Target, a peroxiredoxin family protein from an unclassified Pseudoalteromonas: MFTFFLATAETPIGGIKIAVGDDLLTFKTENFDSSSLAGKRTLLKFYRGSWCPYCSAELVMFETLKPKLDEYNIQIVGISNDTIAQQKEHKIRDNISHTLVADPELNIIRQYGVEHHKALGATSENLISMFGISMPLPWKMKYKPMSIPTSILIDENGKILWIDQSKDYRLRASEDAVMGAVTANFTKD

Starting binder, a 64-residue minibinder: MSVEEAGARTDREFLEVAARSDQMTIDEAERLFRRILARYAPYLEEEDRQDQEAFIDELFRRAR

Co-folded model of the target and the binder:
Amino acid sequence: MFTFFLATAETPIGGIKIAVGDDLLTFKTENFDSSSLAGKRTLLKFYRGSWCPYCSAELVMFETLKPKLDEYNIQIVGISNDTIAQQKEHKIRDNISHTLVADPELNIIRQYGVEHHKALGATSENLISMFGISMPLPWKMKYKPMSIPTSILIDENGKILWIDQSKDYRLRASEDAVMGAVTANFTKD
Amino acid sequence: MSVEEAGARTDREFLEVAARSDQMTIDEAERLFRRILARYAPYLEEEDRQDQEAFIDELFRRAR
């Protein structure tokens, strides 16, 4: 009688599936193959999406860091559940030059264990009740899981050296924290 | 208007109708929901608009 799927289908996703010292988890999409990261240093950024003002501000900050990151031969690669079209529009809007990888089906996001199911944080506020019916409200952030913002520093051999993640999506690694991780793990190119 | 703001405003107005739904018929509530969606649809992406339409269809199918 009880509807486990009503309660459990909307519950939290399992924890992060990577750790410092691990190899990166390989992935391939229609427009990107993680094999292309080999031989390069990478700042990999899982972000919520082009609609998120905090994520947009962070990607713009990464653009301002780019000259410093280039001295260490570090490329920036962003991943979100946006479509390719949404990411193309985002790059134009914010003048983003670094690579964005579209993961609209959440394959990479789930593989890395960085999925945030929005329904958890707003379940009681996200229900509508009327005429004896109770249903989740339809705004896509509440029904469409997205990334927990996560920054990952990866060396030229694919080894994960540093991970930054916050449960509060408004909190991000500072410019100083990012560059601190870079200088602690790398020498200039 | 951003997609985020349009989506949030749509949900807020749906909740406002629900809060006074005991004072209206099912048909009146559905008309209000579709008017709200029509107001914000130009600012939503196609996927978001389709999700909003599916939600309205299912809610009022269940209510009847």
């Amino acid at each position: 009688m009880f509807t486990f799927f009503l309660a459990t289908a909307e519950t939290p996703i399992g924890g992060i599936k990577i750790a410092v010292g691990d190899d990166l988890l390989t992935f391939k999409t229609e427009n990107f193959d993680s094999s292309s990261l080999a031989g390069k240093r990478t700042l990999l950024k899982f972000y919520r999406g082009s609609w998120c003002p905090y994520c947009s501000a962070e990607l713009v900050m990464f653009e301002t860091l780019k000259p410093k990151l280039d001295e260490y031969n570090i490329q920036i690669v962003g991943i979100s559940n946006d479509t390719i079209a949404q990411q193309k529009e985002h790059k134009i809007r914010d003048n983003i030059s670094h690579t964005l990888v579209a993961d609209p089906e959440l394959n990479i996001i789930r593989q890395y264990g960085v999925e945030h199911h929005k329904a958890l944080g707003a379940t009681s506020e996200n229900l509508i009740s009327m005429f004896g019916i109770s249903m989740p409200l339809p705004w896509k952030m509440k029904y469409k899981p997205m990334s927990i913002p996560t920054s990952i520093l990866i060396d030229e051999n694919g080894k994960i050296l540093w991970i930054d993640q916050s449960k509060d999506y408004r909190l991000r690694a500072s410019e100083d924290a990012v560059m601190g991780a870079v200088t602690a793990n790398f020498t200039k190119d | 208007m951003s997609v985020e703001e349009a989506g949030a405003r749509t949900d807020r107005e749906f909740l406002e109708v629900a809060a006074r739904s005991d004072q209206m018929t099912i048909d009146e509530a559905e008309r209000l929901f579709r008017r709200i969606l029509a107001r914000y649809a130009p600012y939503l992406e196609e996927e978001d608009r389709q999700d909003q339409e599916a939600f309205i269809d299912e809610l009022f199918r269940r209510a009847r």

The site centered on a largely hydrophobic stretch of target strands and loops, including I128, M130, F131, I133, M135, L137, P138 and W139. Nearby lay the target's P53 and Y54, in a helix, and Y169 and R170, in a loop. The binder faced this surface with three helices. All structures and changes in binding described here were predicted, not measured.

## Variant 1

A8E/Q50Y was computed to be favorable. In helix 3, Q50 had made no consistent contact, whereas tyrosine lay against target R170, plausibly because a flat ring suits arginine. Position 8, in helix 1, only grazed target W139 before and after. The pose also shifted, leaving the cause uncertain. This became the working design.

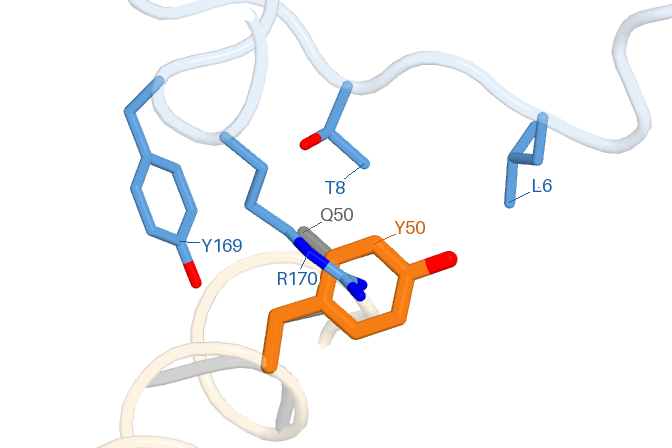
Q50Y near target Y169 and R170, with the old binder overlaid on the new pose; old side chains are gray, new ones orange and target residues blue. Dashes in these pictures mark polar contacts in a single prediction; the discussion ignores those that don't recur across predictions.

## Variant 2

D11N/E45I/A54G was also computed to be favorable, and was carried forward. N11 kept aspartate's packing on target L137 and W139 but lost its hydrogen bonds to the target backbone. The previously unengaged loop position 45 now reached target L120, a suitable partner for isoleucine. Position 54 traded packing on target P53 for a backbone hydrogen bond to target Y54, perhaps because glycine allowed a closer approach.

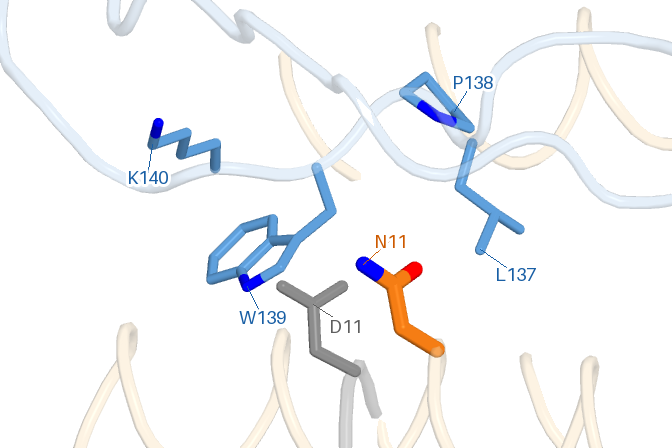
D11N beside target L137, W139 and K140.

## Variant 3

G54K/F55E was computed to be strongly unfavorable, and yielded no reliable pose. In helix 3, F55 had rested on target I128, M135, L137 and P138. A charge on that oily surface was probably costly, and lysine may have crowded target Y54.

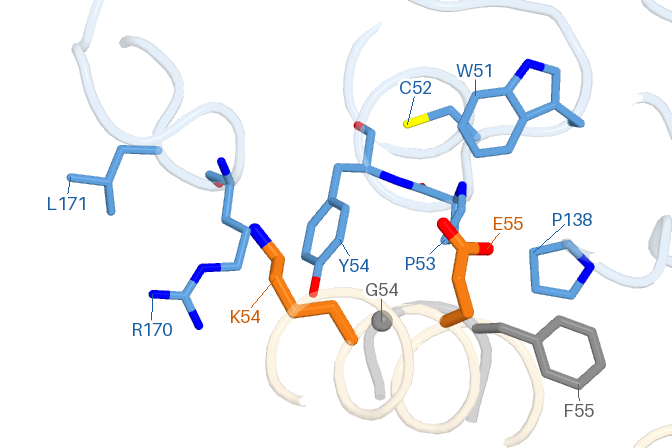
G54K/F55E overlaid on the earlier pose, near target P53, Y54 and P138.

## Variant 4

For L15K/F33H, the computed change was favorable. In helix 1, lysine gave up leucine's contact with target I128 but hydrogen-bonded to N126, while still packing on L137. Its long chain and charged tip may suit this border between oily and polar surface. In helix 2, H33 retained target M130 but lost I128. Both replacements joined the working design.

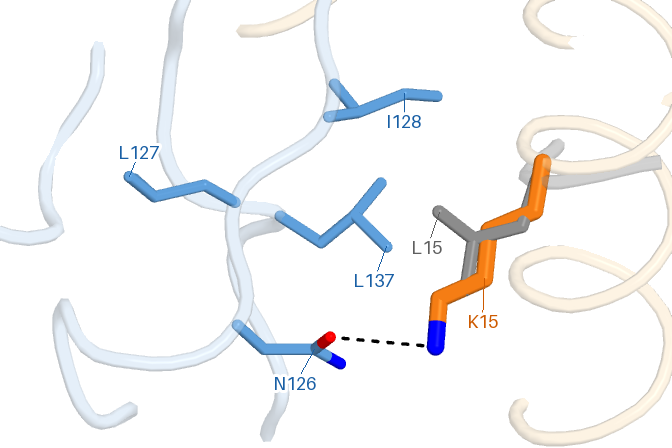
L15K with target N126, I128 and L137.

## Variant 5

D48G/Y50I/Q52S came out strongly unfavorable in the computation, with no dependable pose. The original helix 3 side chains had touched target K140, R170 and P138, respectively. Smaller replacements may have surrendered those contacts, and glycine may have loosened the helix.

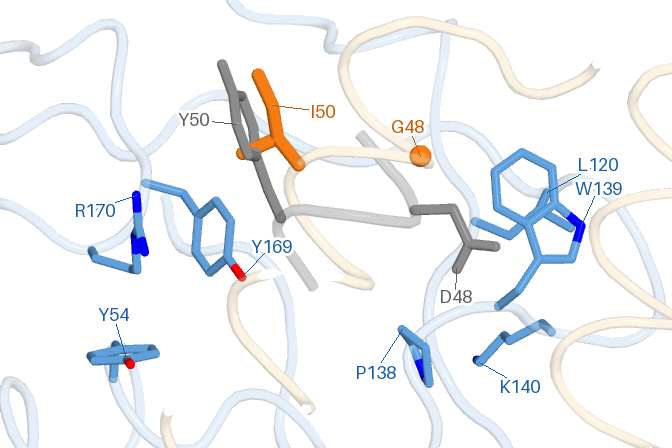
D48G and Y50I near target K140, Y169 and R170.

## Variant 6

E46Y/E47V/Y50M was computed to be markedly unfavorable. Binder E47 had packed on target Y169 and hydrogen-bonded to the L120 backbone, whereas valine merely brushed target R48. M50 lost tyrosine's contacts with target Y54 and R170, and Y46 only skimmed target F5. The start of helix 3 appeared to have lost its hold. The variant was dropped.

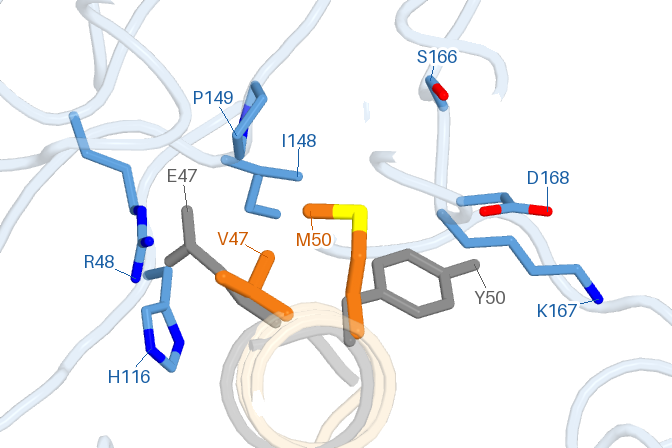
E47V and Y50M near target R48 and D168, with the old binder overlaid on the new pose.

## Variant 7

The computed effect of D48L/G54A was strongly unfavorable, and no credible pose emerged. Leucine removed a negative charge beside target K140, while alanine added a methyl group where the binder backbone met target Y54. Alanine had been accommodated in the starting design, so crowding alone was an uncertain explanation.

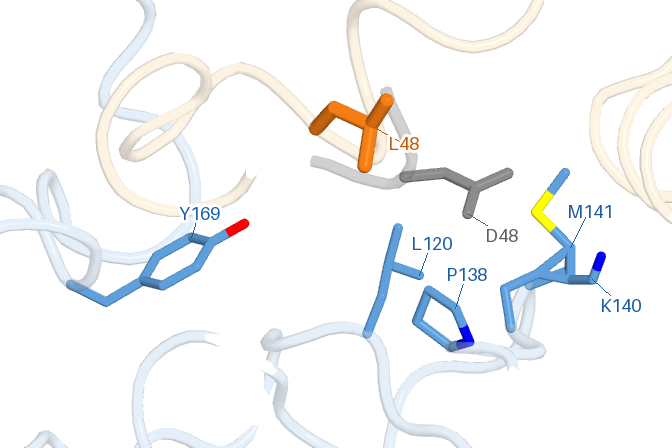
D48L overlaid on the earlier pose, near target K140 and M141.

## Variant 8

K15F/E46I was computed to be about neutral. Phenylalanine exchanged the hydrogen bond to target N126 for packing along N126, L127 and I128, and kept L137, possibly an even trade. Binder position 46 stayed out of steady contact. The working design was unchanged.

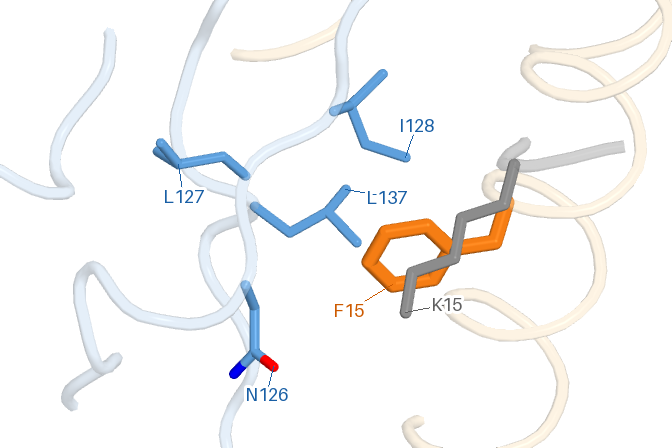
K15F against target N126, L127, I128 and L137.

## Variant 9

Y50F/F55M/A63W proved strongly unfavorable by computation, leaving no trustworthy pose. It removed a hydroxyl near target R170, took away the ring lying on target M135 through P138, and put great bulk where alanine had met target F131. Any of these could have been responsible.

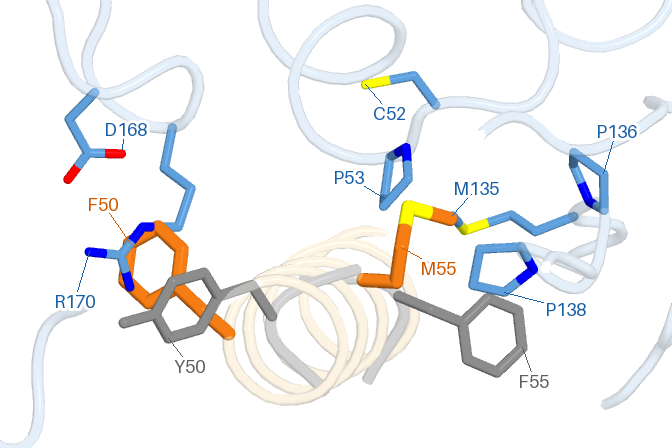
Y50F and F55M overlaid on the earlier pose, near target M135, P138 and R170.

## Variant 10

A18F/F55W was computed to be very unfavorable and was discarded. In helix 1, F18 touched target I128 and M130, just as alanine had. W55 lost target I128 but reached P53 and hydrogen-bonded to the P136 backbone. Binder K15 lost its bond to target N126, suggesting that the larger rings disturbed the surrounding fit.

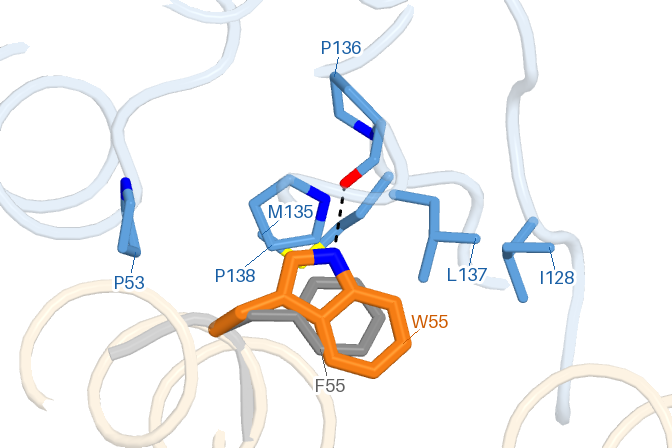
F55W among target P53, I128, P136 and P138.

## Variant 11

With A18I/F60W, the computed outcome was strongly unfavorable and the pose unresolved. Binder A18 had sat against target I128 and M130, and F60 against M130 and F131. Both replacements were hydrophobic but larger, and may have overfilled the space around target M130.

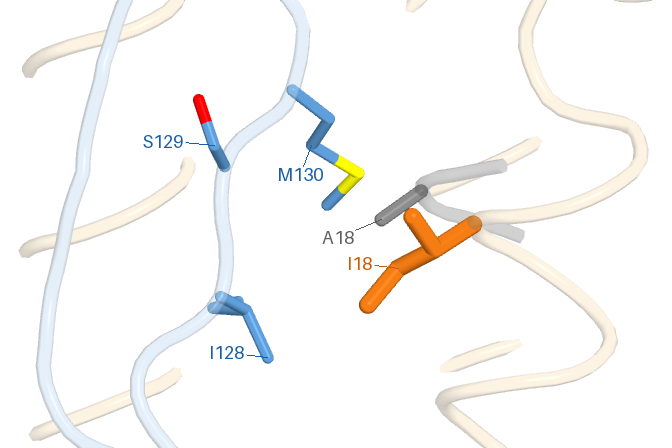
A18I beside target I128, S129 and M130.

## Variant 12

F14M/S21A/L59M was computed to be favorable and became the working design. M14 kept the contact with target L137, and A21, in a loop, met target M130 and F131 without serine's polar hydroxyl. In helix 3, M59 added target I128 to leucine's partners M130, I133 and M135, perhaps through its longer, flexible reach. Binder N11 also gained a hydrogen bond to target N126. No single replacement could be credited.

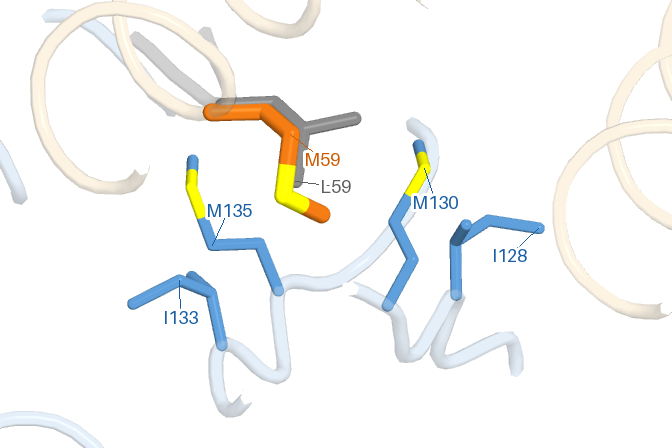
L59M among target I128, M130, I133 and M135.

## Variant 13

A18M/F55L gave a large, unfavorable computed change and no convincing pose. Leucine probably could not cover the surface that F55 spanned, from target P53 to I128 and P138. Methionine may also have been too large beside target M130.

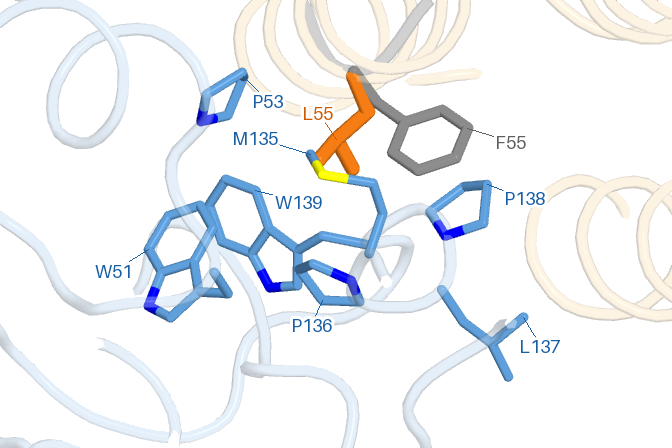
F55L overlaid on the earlier pose, near target P53, M135 and P138.

## Variant 14

Q52F/F60M made essentially no computed difference and was not kept. F52 replaced a hydrogen bond to the target's P138 backbone with packing on L137, P138 and W139. M60 held target M130 but lost F131. Gains and losses may have balanced.

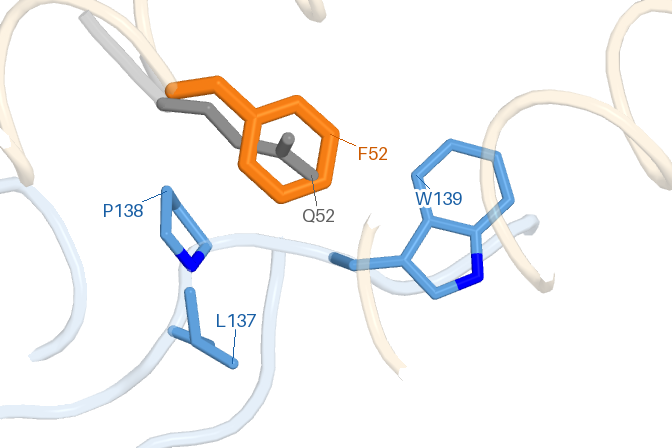
Q52F against target L137, P138 and W139.

## Variant 15

G54F/F55W was computed to be heavily unfavorable. F54 packed on target P53, Y54 and A57, but the backbone hydrogen bonds from binder positions 50 and 54 to target Y54 disappeared. W55 moved toward target W51, bonding to its backbone and leaving I128, L137 and P138. The new contacts apparently did not repay those losses, and the variant was set aside.

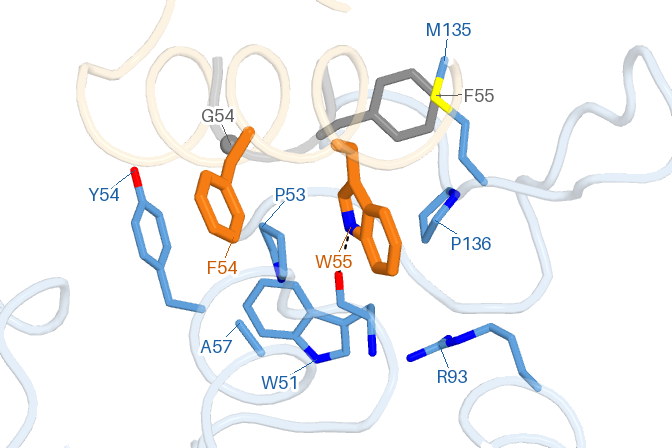
G54F/F55W near target W51, P53, Y54 and A57.

## Variant 16

E47R/D48Q/F60Y was strongly unfavorable as computed, and had no reliable pose. Binder E47 and D48 had packed on target Y169 and M141. Making this region more positive may have suited the nearby target R48 and K140 poorly, while tyrosine added a hydroxyl by the oily target M130 and F131.

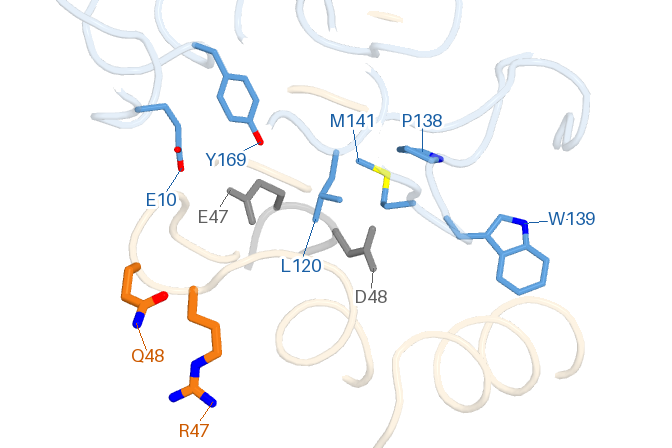
E47R and D48Q overlaid on the earlier pose, near target M141 and Y169.

## The resulting design

Variant 12 was the best overall, combining A8E/D11N/F14M/L15K/S21A/F33H/E45I/Q50Y/A54G/L59M. Its modelled interface was confident, and its predicted binding was far more favorable than that of the start.

Its sequence: MSVEEAGERTNREMKEVAARADQMTIDEAERLHRRILARYAPYLIEEDRYDQEGFIDEMFRRAR

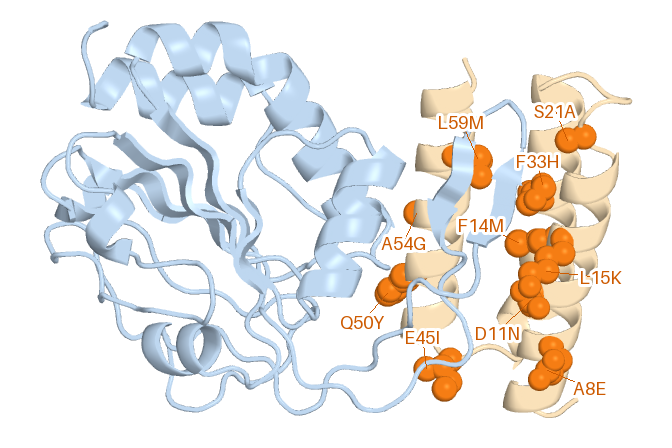
The final complex, with the target pale blue, the binder pale orange and side chains differing from the start as orange spheres.

The predictions favored a hydrophobic center of closely matched size. Binder F55 bridged target P53, I128 and M135 through P138, with M59 beside it and A18, A21, F60 and A63 around target M130 and F131. Glycine at binder position 54 and tyrosine at 50 lay against target Y54, and isoleucine at 45 met target L120.

At the edges, the models favored polar partners: binder N11 and K15 for target N126, D51 for target R48, and R62 for target D94. Binder positions 15, 52 and 60 accepted some hydrophobic alternatives without a net gain.

The predictions argued against replacing binder F55 or Y50, enlarging A18 or G54, putting a larger ring at 60, or removing the acids at 47 and 48. Because replacements always came in groups, these cautions rested on recurring patterns rather than isolated effects.